A minibinder against PTS sugar transporter subunit IIB

The binder covers a mostly helical surface on PTS sugar transporter subunit IIB from Bacillota. A helix near the target's N terminus offers methionine, isoleucine and leucine side chains, bordered by a serine and a lysine. Nearby lie a loop with accessible backbone groups and a short helical stretch of small polar and hydrophobic residues.

Target sequence: MKILLVCAGGMSTSILMNKMKKYWASIEVPLDVEAVGLAEYNEHYQDFDVILIGPQVSYRQSMIEKETGKPCAAINSTDYALGNCDRIYEQVKTLYEEMENA

Starting binder, 81 residues: SMEETFKQRLIKEFGASEEDAIFRLEGMRILAEVVLRENPGLGKKKIKEKVFKMLDEAGKKANPKALKIFKKVVENVVEEQ

Predicted complex (target, then binder):
């Protein structure tokens, strides 16, 4: 899976990516995840299949979808806060299904 | 600070790593701020009730004492507004 995470930055972003890497490894799914800010995603999105959007910047989802043409989802804010990577994984699976059916 | 106090409680009482404690505290702040932003006409009491319900539903398997700490963090964030 190749995921671009668009976020506001900060320590929690790095920690979330590490939690995602651990969870994907535990279910034996390859993961390539990178995080970028709102100023940078336009230069990076082309190498990725889907976009996850940090809950802090979820209001940008429609614009990011429009500008990139990629399947996008805002991470559920409760699942983010509780670190429910199994639920975040299901959000990503839904994006891949949307990509395959488009 | 209150944030340091909550961090030390998560580490000491629940065996969280420092990294996990930081993530949880920032996560609770973000959750409260998102709900506030998405409901601009809703009073603080209603915002707190909404976030508490969300935490109870998504955290059904979580330690109830840890959820209590998370709810106190949410209260503090909402009252800062």
């Amino acid at each position: 899976m190749k995921i671009l995470l668009v976020c506001a930055g900060g320590m929690s972003t790095s920690i979330l990516m590490n939690k995602m890497k651990k969870y994907w490894a535990s279910i034996e799914v390859p993961l390539d995840v990178e995080a970028v800010g709102l100023a940078e995603y336009n230069e990076h999105y082309q190498d990725f299949d889907v976009i996850l959007i940090g809950p802090q910047v979820s209001y940008r989802q429609s614009m990011i979808e429009k500008e990139t043409g990629k399947p996008c989802a805002a991470i559920n804010s409760t699942d983010y806060a509780l670190g429910n990577c199994d639920r975040i994984y299901e959000q990503v699976k839904t994006l891949y299904e949307e990509m395959e059916n488009a | 600070s209150m944030e340091e106090t909550f961090k030390q409680r998560l580490i000491k009482e629940f065996g969280a790593s420092e990294e996990d404690a930081i993530f949880r505290l920032e996560g609770m702040r973000i959750l409260a701020e998102v709900v506030l932003r998405e409901n601009p006409g809703l009073g603080k009491k209603k915002i707190k009730e909404k976030v508490f319900k969300m935490l109870d539903e998504a955290g059904k398997k979580a330690n109830p004492k840890a959820l209590k700490i998370f709810k106190k963090v949410v209260e503090n964030v909402v009252e800062e507004q």

Binder helix 2 supplies most of the starting interface. Its F23 lies against target S12, I15, L16, K19 and G83, its D20 forms a salt bridge with target K19, and its E26 hydrogen-bonds to target S12. Farther along, binder I30, V34 and R37 meet the target loop around P55, while L55 in helix 3 and F70 in helix 4 touch target L82.

All structures and outcomes here reflect a model's prediction of the interface, with nothing measured at the bench. Each mutant is built from and compared with the reference, the best design so far. Changes always name binder residues.

When I30W is introduced into the reference, predicted binding declines sharply. The isoleucine in helix 2 fits against target P55, Q56 and Y80, whereas the tryptophan mutant cannot be placed reliably on the target. The indole ring is probably too large for this space. The starting design remains the reference.

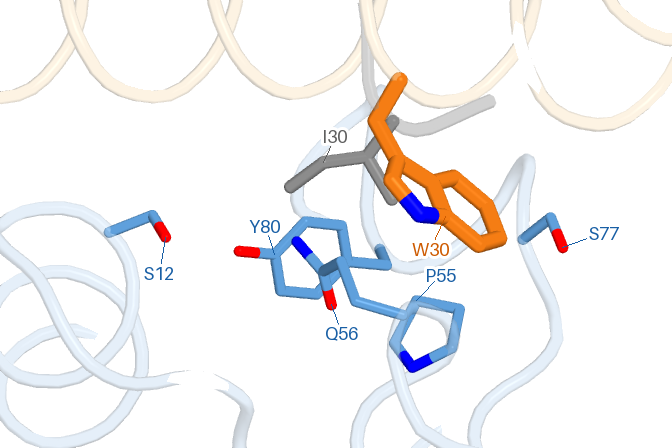
I30W is shown with the old side chain in gray, the new one in orange, and target S12, P55, Q56, S77 and Y80 in blue. Here and below, any dashes link polar atoms that lie close in one sampled model; the discussion ignores those that don't recur across predictions.

Applied to the reference, R24I+M28F is predicted to disfavor binding. In helix 2, R24 hydrogen-bonds to the backbone of target L82, and M28 rests on target A81 and L82. Isoleucine cannot make that bond, and phenylalanine is more rigid than methionine. With no dependable structure of the complex, either could be responsible, and both changes are dropped.

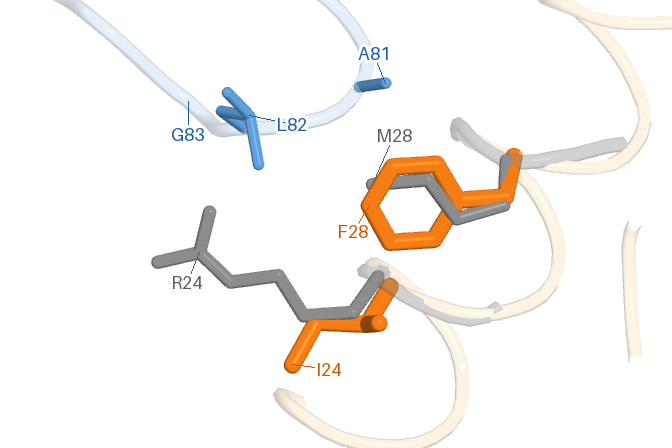
R24I+M28F is shown beside target A81, L82 and G83.

Modelled binding after L31G+R37Q is far worse than that of the reference. Binder L31 covers target S77 and A81, while binder R37 hydrogen-bonds to target S58 and the backbone of P55 and Q56. The mutant's placement is uncertain. Glycine removes packing and may loosen helix 2, and glutamine may lack arginine's reach. Neither is kept.

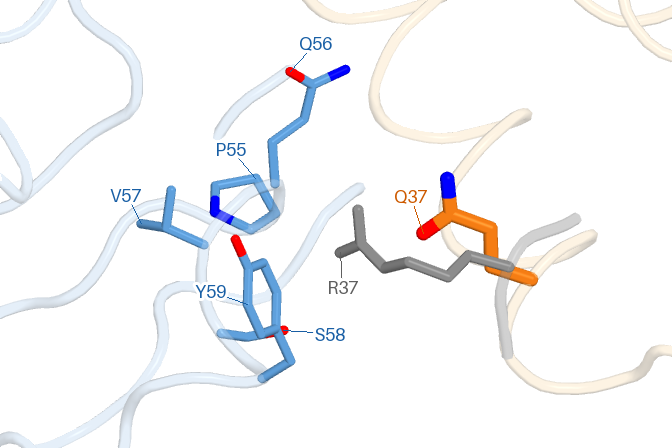
R37Q is shown with target P55, Q56, V57, S58 and Y59.

For F23S+R24Y, predicted binding to the target is higher. Serine retains only target I15 from the phenylalanine's broad footprint, and tyrosine just grazes target K19, A81 and L82. Binder E26 gains packing and a backbone hydrogen bond at target M11, and binder M54 reaches target T78. Binder D20 loses its salt bridge, and binder E19 and L31 lose target I15 and A81, respectively.

Taking the positive R24 away from target K19 may relieve enough repulsion to outweigh these losses, although this pair alone cannot assign the credit. The mutant becomes the reference.

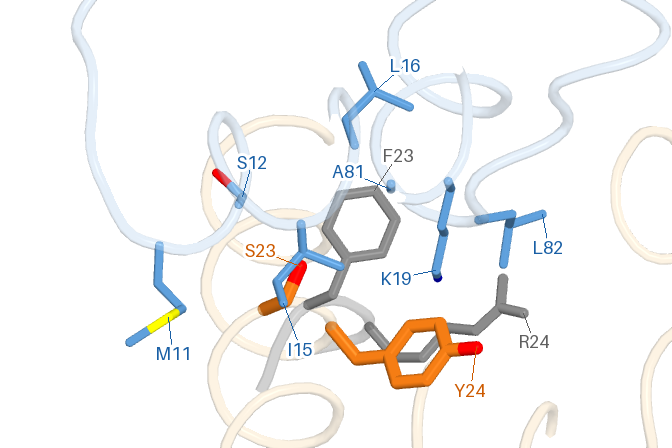
F23S+R24Y is shown with target M11, S12, I15, L16, K19, A81 and L82.

In the G27M+A58L mutant, predicted recognition of the target is far poorer. G27 in helix 2 sits just within reach of target S12 and A81. A58 in helix 3 touches target T78 and hydrogen-bonds through its backbone to target N84. No reliable complex emerges, perhaps because the added bulk at one or both sites holds the proteins apart. The reference stands.

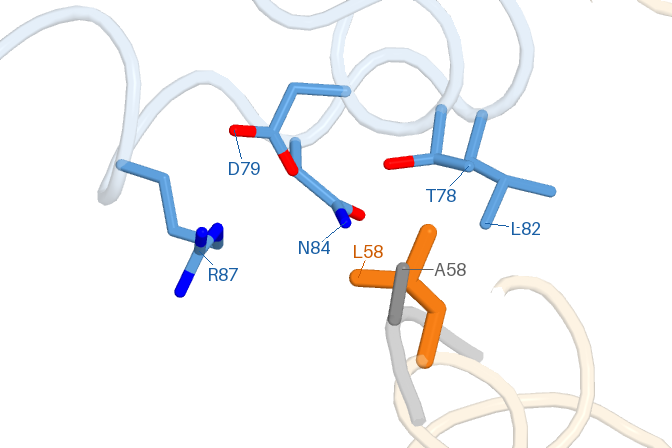
A58L, laid onto the earlier design's pose, is shown near target T78, D79, L82, N84 and R87.

When L31A+L55P is introduced, computed binding declines steeply. In the reference, binder L31 lies on target S77 and T78, and binder L55 on target L82. The model finds no convincing arrangement for the mutant. Alanine offers less packing surface, and proline probably disrupts helix 3, so both the interface and the fold may suffer. The pair is discarded.

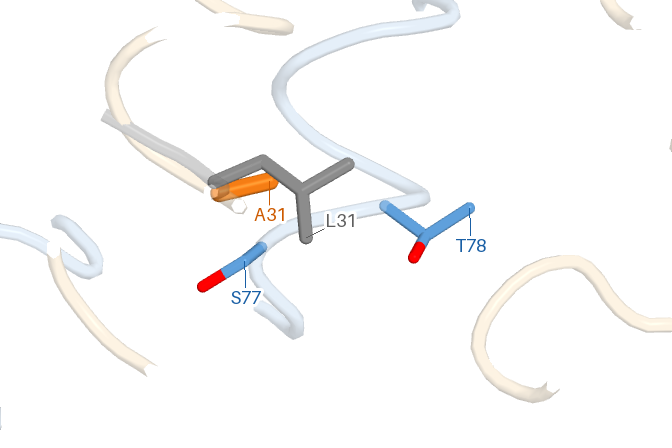
L31A is shown beside target S77 and T78.

Applied to the reference, M54L is expected to disfavor binding. The methionine in helix 3 rests against target T78, which leucine only brushes. A flexible, unbranched side chain seems to span this gap better than a shorter, branched one. M54 stays.

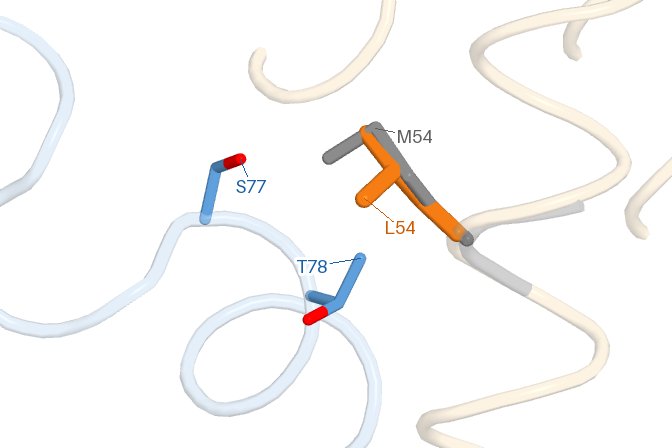
M54L is shown beside target S77 and T78.

Predicted binding after S23F is better than that of the reference. Where serine touches only target I15, the restored ring spreads across S12, I15, L16, K19 and G83, plausibly burying more nonpolar surface. Binder E19 regains target I15, binder D20 regains its salt bridge, and binder Y24 settles on target L82. Packing is lost between binder E26 and target M11, and between binder L31 and M54 and target T78.

This mutant becomes the reference. It differs from the start only by R24Y, so the earlier gain appears to come from the tyrosine, in spite of the serine.

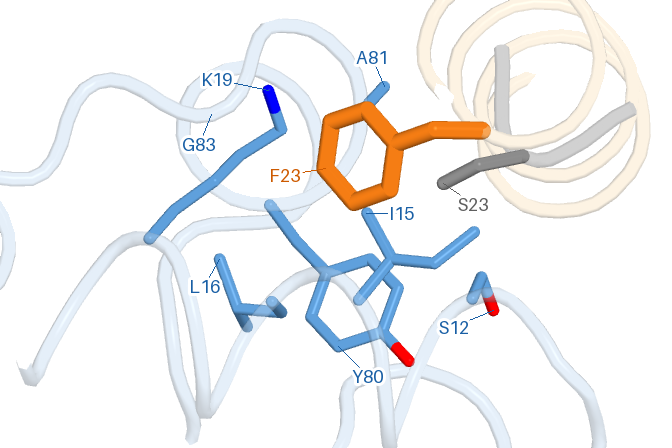
S23F is shown with target S12, I15, L16, K19, Y80, A81 and G83.

For G27M+R37A, modelled binding is much lower. Binder G27 lies close to target A81, while binder R37 hydrogen-bonds to target P55, Q56 and S58 and leans on Y59. Alanine cannot supply these bonds, and methionine may crowd the interface, but there is no trustworthy complex to inspect. Both mutants containing G27M fare badly, though neither tests it alone. The reference is unchanged.

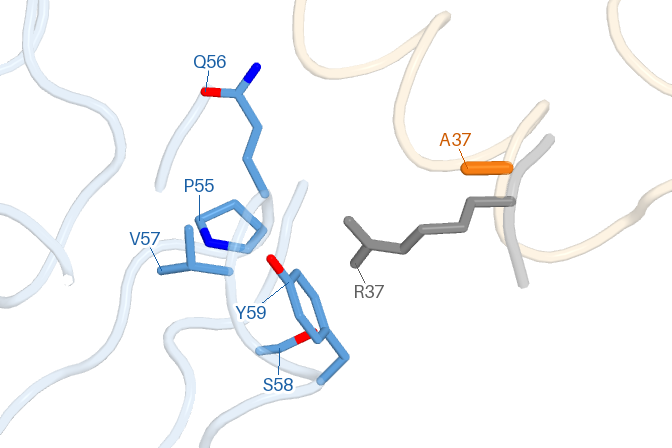
R37A is shown with target P55, Q56, V57, S58 and Y59.

In the A58R+E79D mutant, predicted recognition is better. Arginine keeps the alanine's contact with target T78 and its backbone hydrogen bond to target N84. It also reaches target N76 and D79, forming a salt bridge with the latter despite the nearby positive charge of target R87. Binder L31 regains target T78.

Binder position 79, in helix 4, makes no lasting contact with either side chain. The arginine is therefore the likelier cause, although it is not tested alone. Both changes enter the reference.

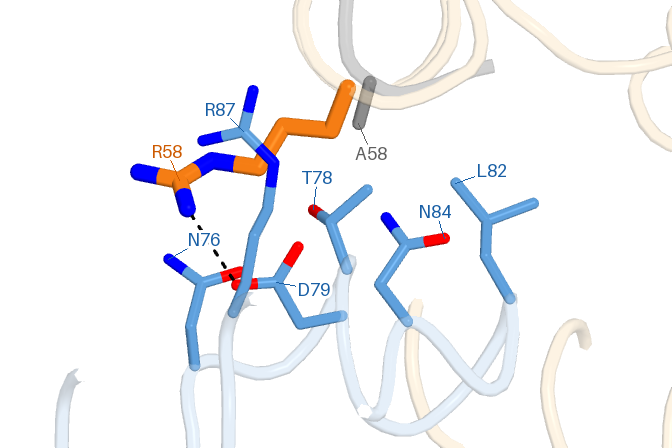
A58R is shown with target N76, T78, D79, L82, N84 and R87.

When M28L+K65D is introduced, predicted binding holds about steady. Leucine has a lighter touch on target A81 than methionine does, and binder E26 gains a hydrogen bond to the backbone of target M11. Position 65 in helix 4 has no persistent target contact with either charge. The changes seem tolerated but are not carried forward.

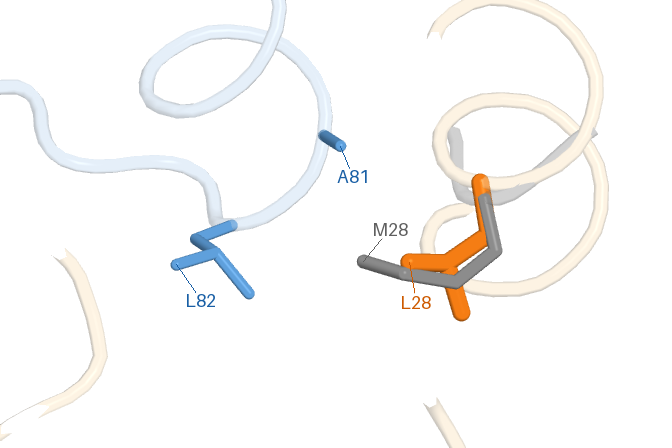
M28L is shown beside target A81 and L82.

Applied to the reference, L36M+N63D is roughly binding-neutral in the prediction. Neither position 36 in helix 2 nor position 63 in a binder loop engages the target consistently, before or after, which probably explains the lack of effect. The reference stays as it is.

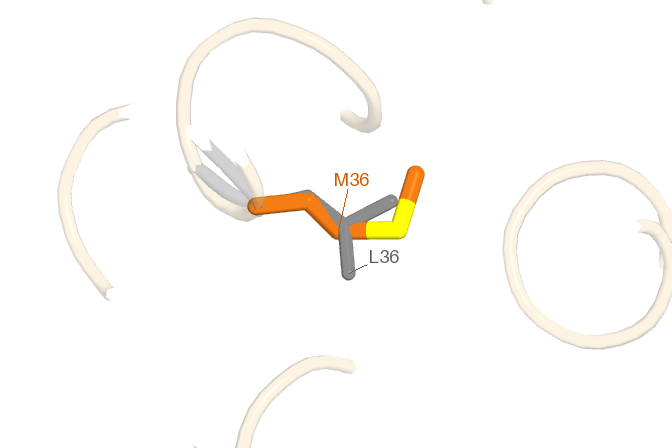
L36M is shown with no target residue close enough to draw.

Computed binding after A16L+E49K is on par with that of the reference. One change enlarges a binder loop residue, and the other reverses a charge in helix 3. Neither the old nor the new side chains hold a contact with the target, and neither change is adopted.

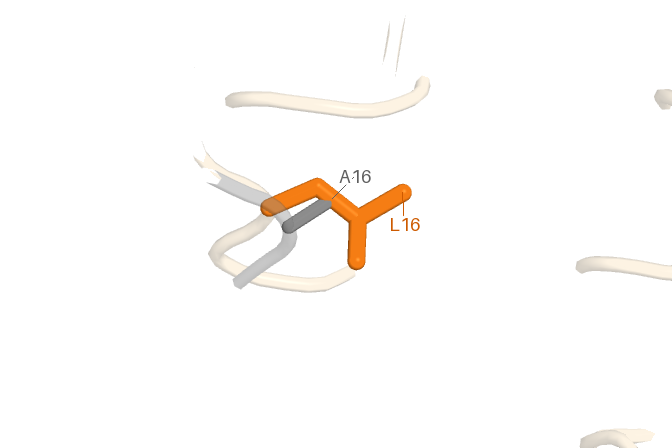
A16L is shown without target residues, as none lies near enough.

For V34L+F70A, predicted binding is lower. Leucine in helix 2 keeps the valine's contact with target P55 but loses S77, and alanine in helix 4 scarcely reaches target L82, which the phenylalanine covers. Binder R37 loses its hydrogen bonds to target P55 and S58. New contacts from binder I22 to target I15 and from binder F23 to target A81 and L82 apparently do not compensate. The pair is set aside.

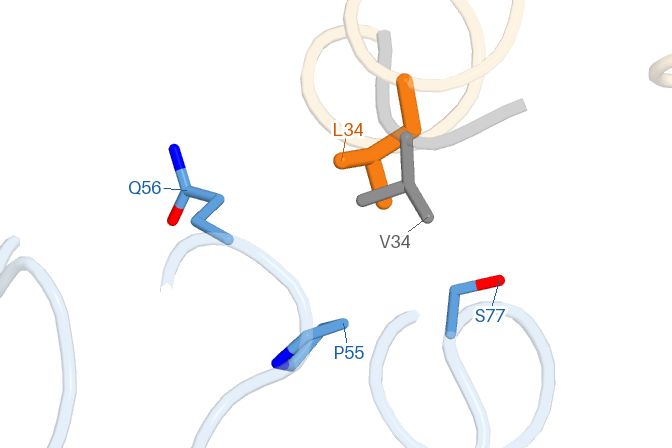
V34L is shown with target P55, Q56 and S77.

In the V34I+R58A mutant, modelled recognition is poorer. Isoleucine stays on target P55 but trades S77 for Q56. Alanine gives up target N76 and the salt bridge to target D79, and binder L55 slips off target L82. Binder R37 again loses its bonds to target P55 and S58, suggesting that extra bulk at position 34 disturbs the arginine one turn away. Either change could account for the decline, and neither is kept.

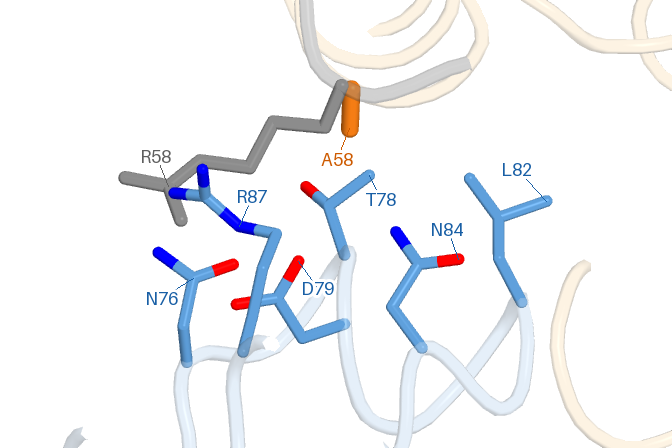
R58A is shown with target N76, T78, D79, L82, N84 and R87.

When M28V+E38Y is introduced, predicted binding declines greatly. Valine only skims target A81, but so does the tolerated leucine, so that alone is an unlikely explanation. The tyrosine in helix 2 hydrogen-bonds to target S58, which the glutamate hardly meets. Meanwhile binder R37 loses its bonds to target S58 and P55, and binder L31 loses target A81. Tyrosine may displace the arginine, and beta-branched valine may suit the helix poorly. The reference is retained.

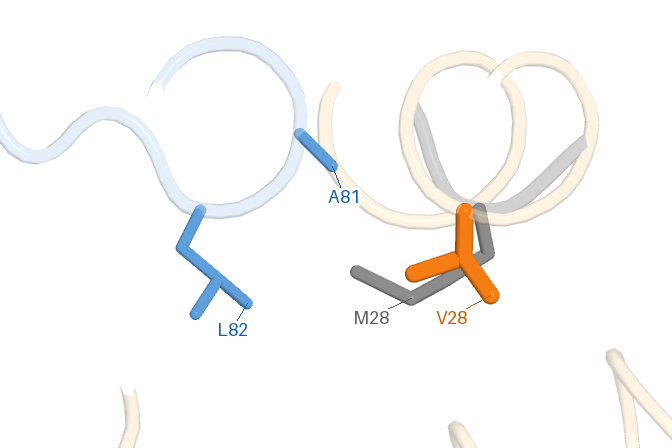
M28V is shown beside target A81 and L82.

Applied to the reference, L10M+M28L is predicted to be about neutral for binding. Position 10 in helix 1 has no stable target contact in either form. As in the earlier M28L mutant, contact with target A81 fades and binder E26 bonds to the backbone of target M11. Leucine again looks acceptable here, but the reference does not change.

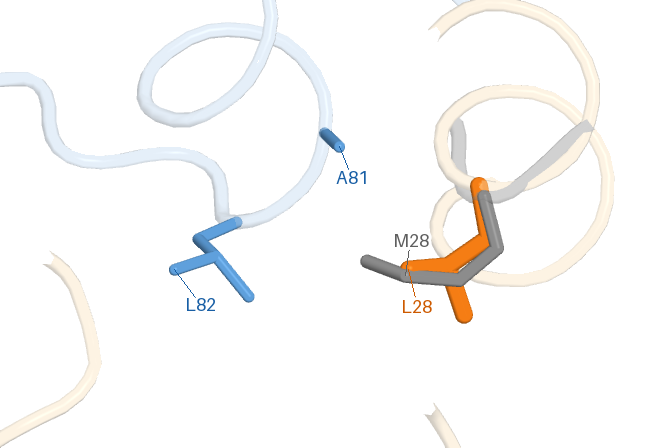
M28L is shown next to target A81 and L82.

Expected binding after M28W+L31S is far worse than that of the reference. Binder M28 and L31 together cover target A81, with L31 extending over target S77 and T78. The mutant has no well-defined position on the target. Tryptophan may overfill one site while the small, polar serine leaves the other underpacked. Both changes are dropped.

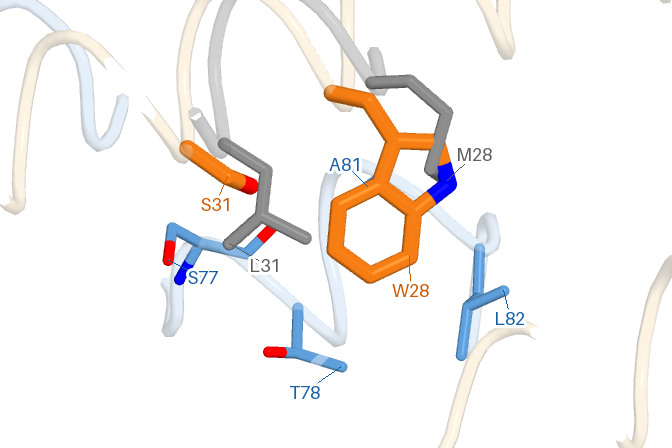
M28W+L31S is shown with target S77, T78, A81 and L82.

The best design overall is the last reference, which carries R24Y+A58R+E79D relative to the start. Its predicted binding is far better than that of the starting design, and its interface is modelled with confidence.

Final binder: SMEETFKQRLIKEFGASEEDAIFYLEGMRILAEVVLRENPGLGKKKIKEKVFKMLDERGKKANPKALKIFKKVVENVVDEQ

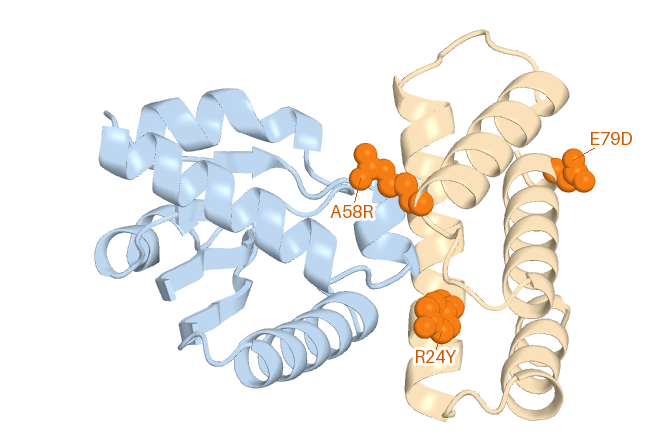
The whole final complex is shown with the target in pale blue, the binder in pale orange, and the R24Y+A58R+E79D side chains as orange spheres.

The predictions favor a binder that lays helix 2 closely across this target. Binder position 23 does better with phenylalanine than serine over target I15 and L16, flanked by binder D20 pairing with target K19 and binder E26 bonding to target S12. Charge appears to work best when it complements its surroundings: neutral tyrosine is preferred to arginine at binder position 24, near target K19, while arginine appears useful at binder position 58, beside target D79.

The favored designs also keep aliphatic binder residues I30, L31 and V34 against the surface around target P55 and S77, and hydrophobic binder L55 and F70 against target L82. Binder R37 provides a long hydrogen-bond donor for target S58 and the backbone of P55 and Q56. Binder position 28 accepts methionine or leucine.

On the binder, the predictions argue against tryptophan at 30 and, in the background tested, leucine at 54. With less certainty, because the changes come in pairs, they also argue against added bulk at 27 or 34, aromatic residues or valine at 28, small side chains at 31 or 70, a shorter residue at 37, tyrosine at 38, and proline within helix 3.